# Side-chain replacements in a minibinder against an actinomycete HNH endonuclease motif protein

Target sequence: MEAGYRCAIPVCRNHPAEVDHIDDWATVKEHRFENLIALCPTCHARKGNKPGQIDRKALRGYKANLGRLNMLYGDMERRMLEEFAERRSAGEPVGEIRIPFYLSFMVSNLVKDGYLHIVTESFGAVFSGPTPIGYGLTEAGIALVDAMIAAEPVGGGNEGADIPEFPE

Starting minibinder, 78 residues: MAYTKEERRALKRASRILFREKDDYLQDFIKLAAKFPWDGNQPIFDTEEQAEEYYRQRAELHAIDNAWRAVRDLRLAR

Co-folded model of the target and the binder:
Amino acid sequence: MEAGYRCAIPVCRNHPAEVDHIDDWATVKEHRFENLIALCPTCHARKGNKPGQIDRKALRGYKANLGRLNMLYGDMERRMLEEFAERRSAGEPVGEIRIPFYLSFMVSNLVKDGYLHIVTESFGAVFSGPTPIGYGLTEAGIALVDAMIAAEPVGGGNEGADIPEFPE
Amino acid sequence: MAYTKEERRALKRASRILFREKDDYLQDFIKLAAKFPWDGNQPIFDTEEQAEEYYRQRAELHAIDNAWRAVRDLRLAR
Repeated sequence: MEAGYRCAIPVCRNHPAEVDHIDDWATVKEHRFENLIALCPTCHARKGNKPGQIDRKALRGYKANLGRLNMLYGDMERRMLEEFAERRSAGEPVGEIRIPFYLSFMVSNLVKDGYLHIVTESFGAVFSGPTPIGYGLTEAGIALVDAMIAAEPVGGGNEGADIPEFPE
Repeated sequence: MAYTKEERRALKRASRILFREKDDYLQDFIKLAAKFPWDGNQPIFDTEEQAEEYYRQRAELHAIDNAWRAVRDLRLAR
């Protein structure tokens, strides 16, 4: 994490995000980690139970997914999933994401878990940048990204919502 | 056999430390790799020192990434 907190909403991810309560303090009467989420001002203003708003169930889903993905995948893997989610949420084809070949090992868990597959290997042997490798989503990868967007559970188990990093 | 709460916390802390270190190594390595011209999968070096630095940083990034993934695997095994 380069700077500050990002919004927990997958297609937003804006800075600065503020720590917020999922349930109002007056109702829960405690500041537990499971009741805290980072939201940017725009997504914070969208909290509510009306159409077009983000309800408490969805907020819990996004937080749980963020914690799970932070446990399972590295920064490059998570950034790839976020880019695919952004494309899919915008109604665009998911396509492929290309990275230099020497970084391919850093997305290895997404490939091993069956969410990515290689779609393009460049054979342009020229005196220019490193050979790119293109990755696309499998059917399981599309389902994962759709679950991220919909605040539905990703992967197995529901433990381990990641603790936001705060100065202690 | 499940981990205790204290063991899970320790593994989570280790994962965080390795994640931050890996990101630092990654940023340094990307900057270095961008300095060279490339012939497909082969960087072109002007000096032996450049080659030694490139392969050293690449190996260091691989090692820290493998360490992070090993901790991830431990957290999943329970």

The target was an HNH endonuclease signature motif containing protein from Actinomycetes, or possibly one domain of it. The site centered on three target segments: Met71 to Arg78, Phe101 to Asp113, and the loop from Ser128 to Thr131. The binder's two helices lay against the first two segments, including a largely hydrophobic patch formed by Phe101, Tyr102, Leu103, Phe105 and Met106. The loop connecting these helices reached from that patch to target Thr131.

All structures and effects on binding described here came from computation, not from experiment. Each design was made from the baseline, the best design up to that point, and compared with it.

## 1. N41D, L61M and R69G

According to the prediction, N41D, L61M and R69G together made the binder much worse at holding the target. No reliable bound structure emerged, so only the old contacts could be examined. Binder Asn41 had hydrogen-bonded to target Thr131, and binder Leu61 had rested against Phe105 and Met106. Arg69, in the binder's second helix, had formed a salt bridge with target Glu77 and hydrogen bonds with Ser108 and the Met106 backbone.

Glycine cannot supply these side-chain interactions and tends to destabilize helices. R69G was therefore a plausible cause, although its effect was not isolated. The starting design remained the baseline.

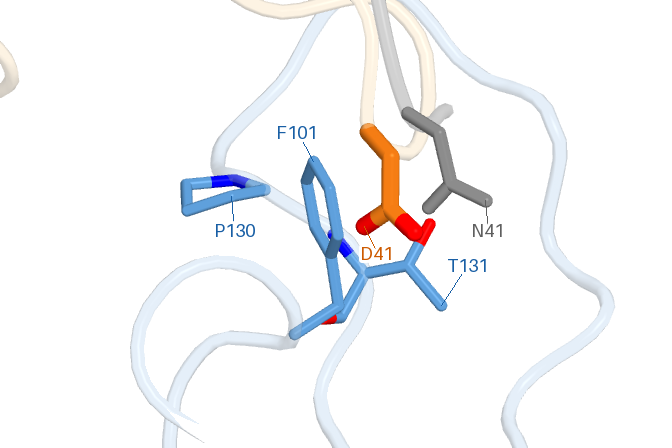
N41D laid onto the earlier pose, with the old side chain in gray, the new one in orange, and target Phe101, Pro130 and Thr131 in blue. Each close-up shows one of several predicted models, with close polar atoms joined by dashes; some don't hold up in repeat predictions, and the text doesn't count them.

## 2. L61F

The predicted consequence of L61F was weakened binding, and it was not kept. Phenylalanine at this second-helix position met target Phe105 and Met106, just as leucine had. In the first helix, however, binder Phe19 lost contact with target Asp75 and Arg78, and binder Lys22 with Met106. The larger, more rigid ring gained no new partner and may have disturbed the fit of the neighboring helix.

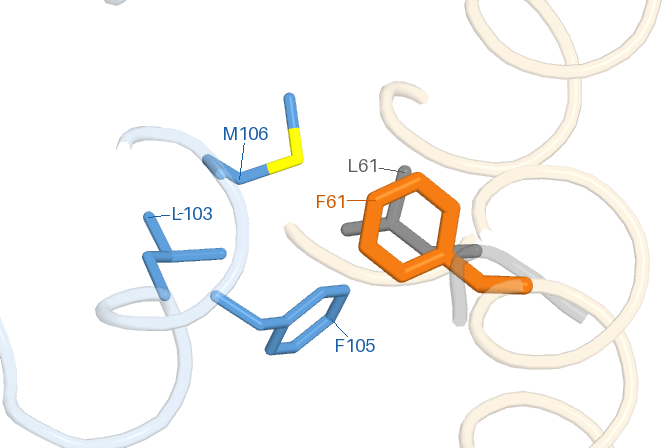
L61F beside target Leu103, Phe105 and Met106.

## 3. R75N

R75N in the binder weakened modelled binding to the target. Arg75, near the end of the second helix, had lain against target Met71, whereas asparagine made no lasting contact. The shorter side chain probably lacked the reach and nonpolar surface of arginine's hydrocarbon stem. New hydrogen bonds from binder Asn41 and Arg69 to the target backbone did not compensate, and the baseline was unchanged.

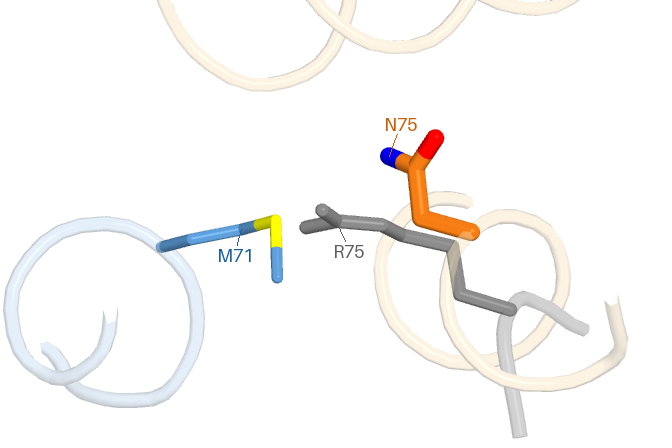
R75N beside target Met71.

## 4. K12H, K22Y and N41F

The binder with K12H, K22Y and N41F was expected to bind far less avidly than the baseline and was discarded. Its first-helix residues Lys12 and Lys22 had touched target Asp162 and Met106, respectively, while its loop residue Asn41 had engaged Phe101 and Thr131. The variant could not be placed on the target with confidence. A phenylalanine side chain cannot reproduce the hydrogen bond to Thr131, but either of the other new rings might also have contributed.

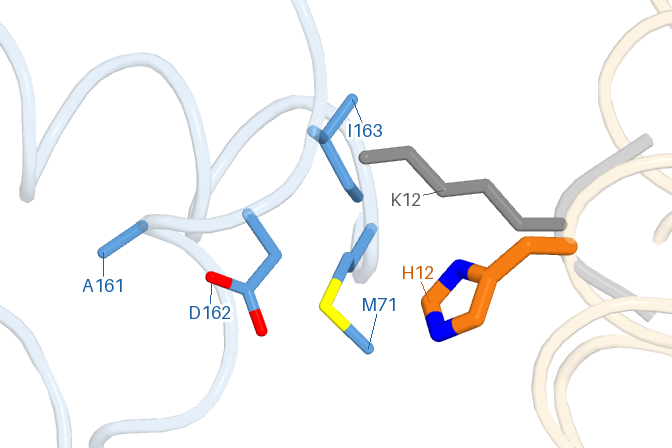
K12H with target Met71, Ala161, Asp162 and Ile163.

## 5. H62Q

According to the prediction, H62Q made the binder worse at holding the target. Both histidine and glutamine at this second-helix position contacted target Phe105, so the contacts did not explain the loss. The flexible, polar amide may simply have been a poorer partner for the aromatic ring. The baseline kept His62.

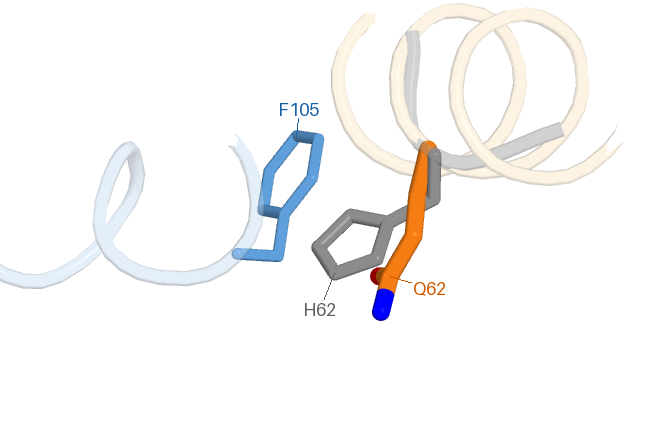
H62Q beside target Phe105.

## 6. R72Q

The computed consequence of R72Q was roughly preserved binding. Binder Arg72, in the second helix, had formed a salt bridge with target Asp113, touched target Leu72 and Asn109, and hydrogen-bonded to the Leu72 backbone. Glutamine bonded to the backbone of target Met71 instead, and the binder shifted.

In the new position, binder Phe19 lost contact with target Gly74 and Arg78, but binder Asp23 was no longer close to the like-charged target Asp75. Relief of this repulsion may have helped offset the losses. The replacement was not carried forward.

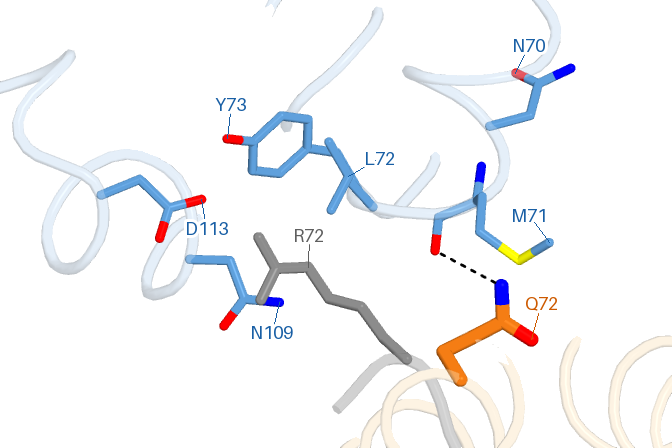
R72Q among target Met71, Leu72, Asn109 and Asp113.

## 7. F29H

F29H in the binder strengthened predicted binding, and this design became the baseline. Phe29, in the first helix, had contacted target Tyr102 and Leu103, and histidine retained only Tyr102. Elsewhere, binder Arg58 and Arg69 gained hydrogen bonds to the backbones of target Tyr102 and Phe105, respectively. Binder Trp68 also reached target Leu72, while binder Trp38 lost contact with Phe101.

The smaller, more polar ring may have let the second helix settle more favorably, which would place the benefit away from the replaced residue.

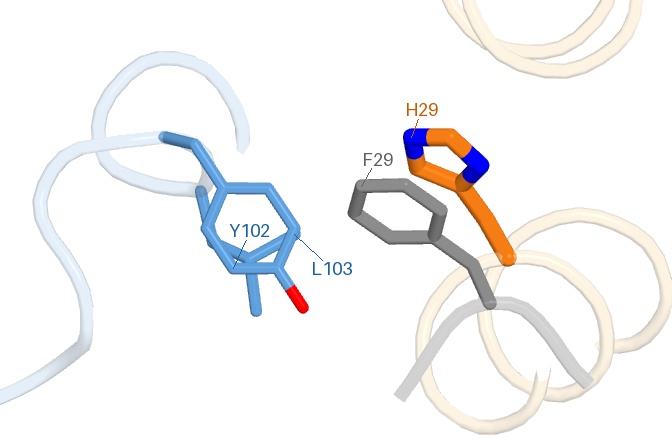
F29H beside target Tyr102 and Leu103.

## 8. S15W, W38T and R75M

With S15W, W38T and R75M, the binder was expected to bind about as avidly as the baseline. Binder Ser15 had lacked a stable partner, whereas tryptophan lay against target Met71 and hydrogen-bonded to its backbone. Binder Met75 kept the Met71 contact, consistent with a preference for a long side chain there. In the loop, W38T exchanged contacts with target Tyr102, Gly129 and Pro130 for contact with Phe101 and a hydrogen bond to Thr131.

The binder shifted, and gains and losses apparently balanced. None of these replacements was retained.

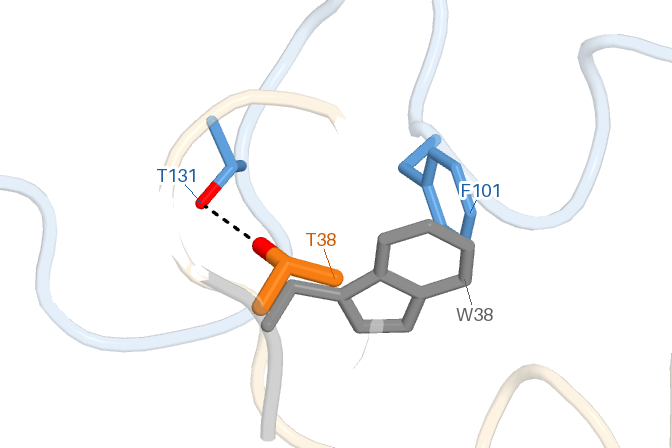
W38T near target Phe101 and Thr131, with the old binder laid onto the new pose.

## 9. G40K, R72N and R78Y

According to the prediction, G40K, R72N and R78Y left the binder far worse at holding the target, and the baseline stood. The backbone of binder Gly40 had hydrogen-bonded to target Thr131, but lysine only grazed that residue. Binder Asn72 contacted target Met71 and lacked arginine's salt bridge to Asp113. Binder position 78 had no steady partner before or after, and the binder as a whole shifted.

Because R72Q had lost the same salt bridge at little cost, disruption of the loop pairing seemed the likelier cause, though G40K was not tested alone.

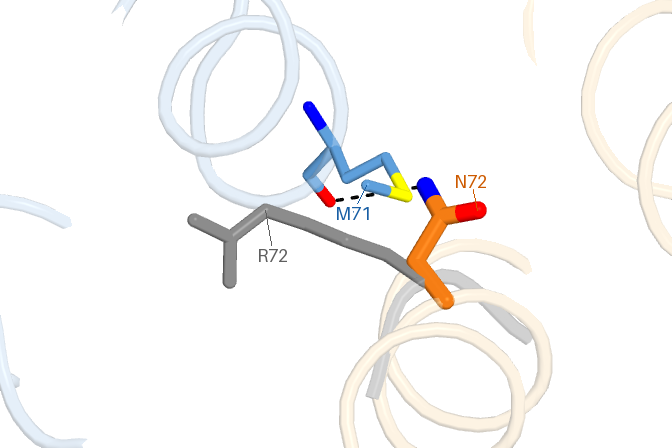
R72N near target Met71, with the old binder laid onto the new pose.

## 10. K12Y, G40H and H62W

The predicted consequence of K12Y, G40H and H62W was greatly weakened binding, and the design was dropped. No dependable complex was obtained. In the baseline, binder Lys12 had no persistent contact, Gly40 paired with target Thr131, and binder His62 met target Phe105. As in design 9, adding a side chain at position 40 may have obstructed the close backbone approach. Crowding by tryptophan at position 62 was also possible.

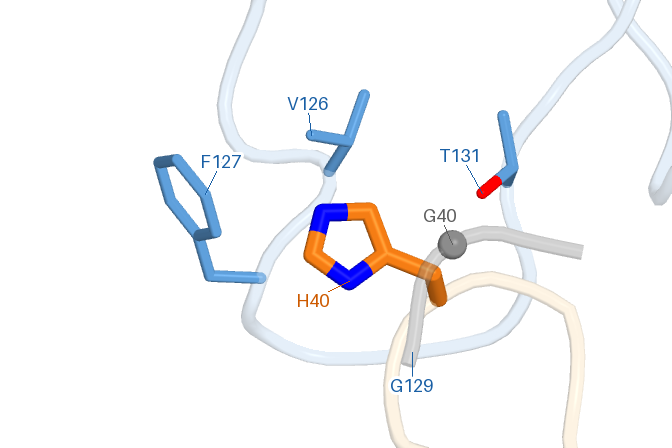
G40H with target Val126, Phe127, Gly129 and Thr131.

## 11. N41Q

N41Q in the binder loop weakened computed binding and was not adopted. Glutamine kept asparagine's contact with target Phe101 and also reached Phe123, so the contacts offered no clear reason for the decline. The extra methylene group may have fitted poorly next to the backbone pairing at binder Gly40.

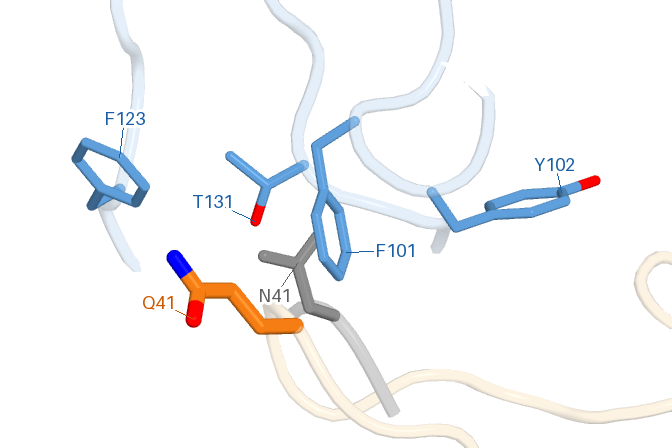
N41Q among target Phe101, Tyr102, Phe123 and Thr131.

## 12. L26M, D65E and R72F

The binder carrying L26M, D65E and R72F was expected to bind much less avidly than the baseline, which was retained. Binder Leu26 had nestled against target Leu103 and Met106, and binder Asp65 against Phe105. The variant's placement was too uncertain to define new contacts. Phenylalanine at binder position 72 could offer neither arginine's salt bridge nor glutamine's hydrogen bond, but its effect could not be separated from that of the longer side chains at 26 and 65.

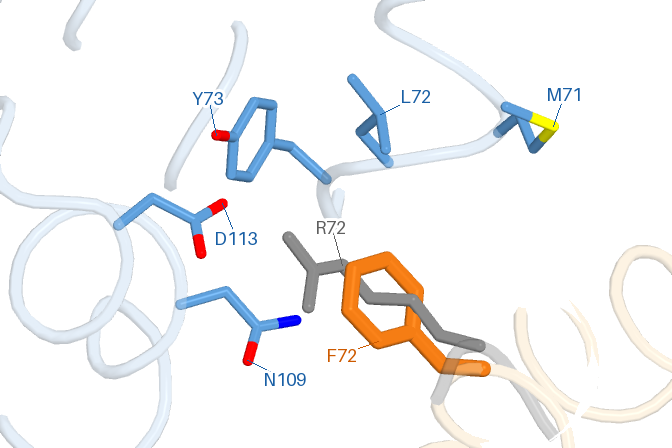
R72F laid onto the earlier pose, near target Met71, Leu72, Tyr73, Asn109 and Asp113.

## 13. I30A, D65G and W68F

According to the prediction, I30A, D65G and W68F made the binder much worse at holding the target. Binder Ile30 had contacted target Leu103, binder Asp65 had met Phe105, and binder Trp68 had spanned target Leu72, Tyr73 and Gly74. Modelling gave no convincing arrangement for the variant. Each replacement reduced the size of an interface residue, and glycine may also have loosened the second helix. None was carried forward.

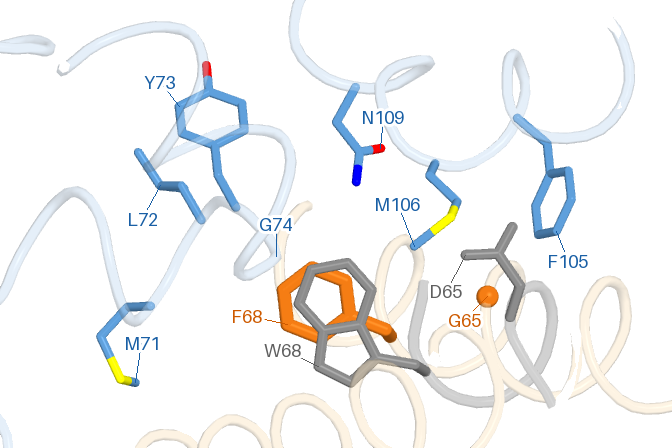
W68F and D65G with target Leu72, Tyr73, Gly74, Phe105 and Met106.

## 14. F19N, H62M and D65N

The predicted consequence of F19N, H62M and D65N was strengthened binding, and this design became the baseline. Binder Phe19 had lain against target Gly74, Asp75 and Arg78, a largely charged surface, where asparagine now hydrogen-bonded to Asp75. In the second helix, binder Met62 maintained contact with target Phe105, and binder Asn65 touched Met106 as well as Phe105.

The set appeared to match the local chemistry better, placing a polar group against charged residues and uncharged side chains against the hydrophobic patch. No replacement could be credited individually.

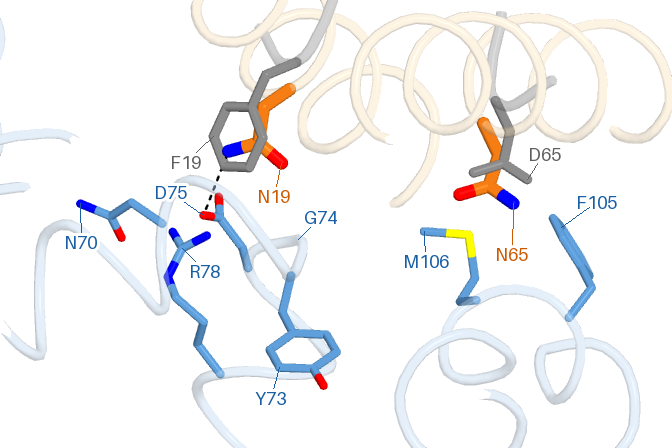
F19N and D65N with target Gly74, Asp75, Arg78, Phe105 and Met106.

## 15. R16N

R16N in the binder left predicted binding essentially as it was. Neither arginine nor asparagine at this first-helix position engaged the target consistently, which probably accounted for the tolerance. The baseline kept Arg16.

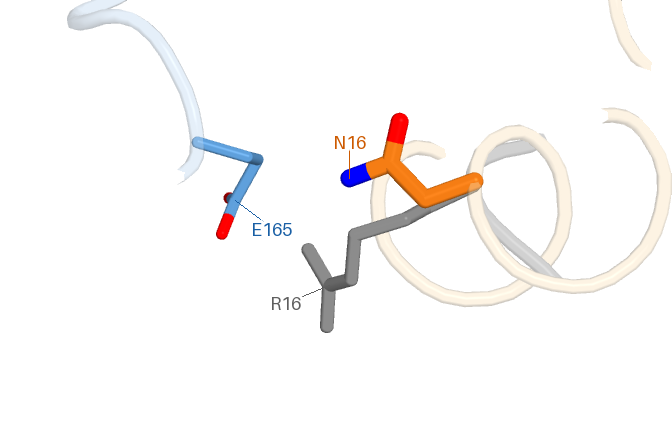
R16N with target Glu165.

## The resulting design

Design 14 was the best overall, carrying F19N, F29H, H62M and D65N. It was predicted to bind far better than the starting design, and its interface was modelled with confidence.

Final sequence: MAYTKEERRALKRASRILNREKDDYLQDHIKLAAKFPWDGNQPIFDTEEQAEEYYRQRAELMAINNAWRAVRDLRLAR

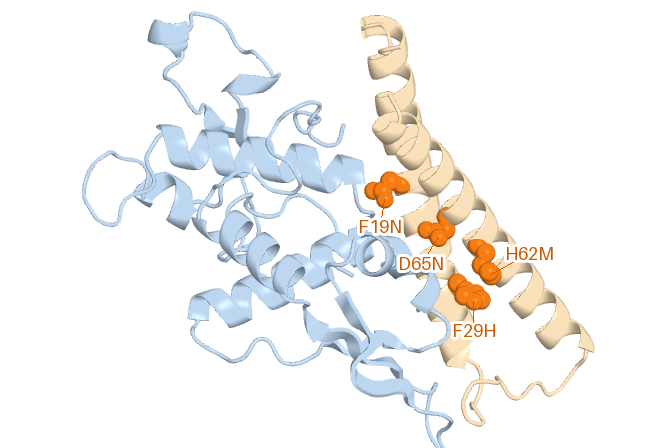
The whole final complex, with the target in pale blue, the binder in pale orange, and the side chains that differ from the start as orange spheres.

## What the target wants from a binder

Against the target patch from Tyr102 to Met106, the predictions favored uncharged, moderately sized binder side chains: His29, Leu61, and Met62 with Asn65. Binder Leu26 and Ile30 added hydrophobic contact, and Arg58 bonded to the target backbone. Phenylalanine was less favorable at both 29 and 61, as was glutamine at 62.

Along target Met71 to Asp75, the favored binder presented a hydrogen-bonding Asn19, the broad ring of Trp68 and a long side chain at 75. Binder Arg69 and Arg72 engaged target Asn109 and Asp113, although glutamine was tolerated at 72. In the binder loop, the predictions favored Gly40 for backbone pairing with target Thr131, and asparagine over every alternative tried at 41.

The least favorable designs included larger residues at 40 or 41, glycine within the second helix, phenylalanine at 72, or smaller hydrophobic residues at 30 and 68. These cautions, like the preferences at 19 and 65 and for Met62, rested on combined replacements and were less certain than the single-residue results.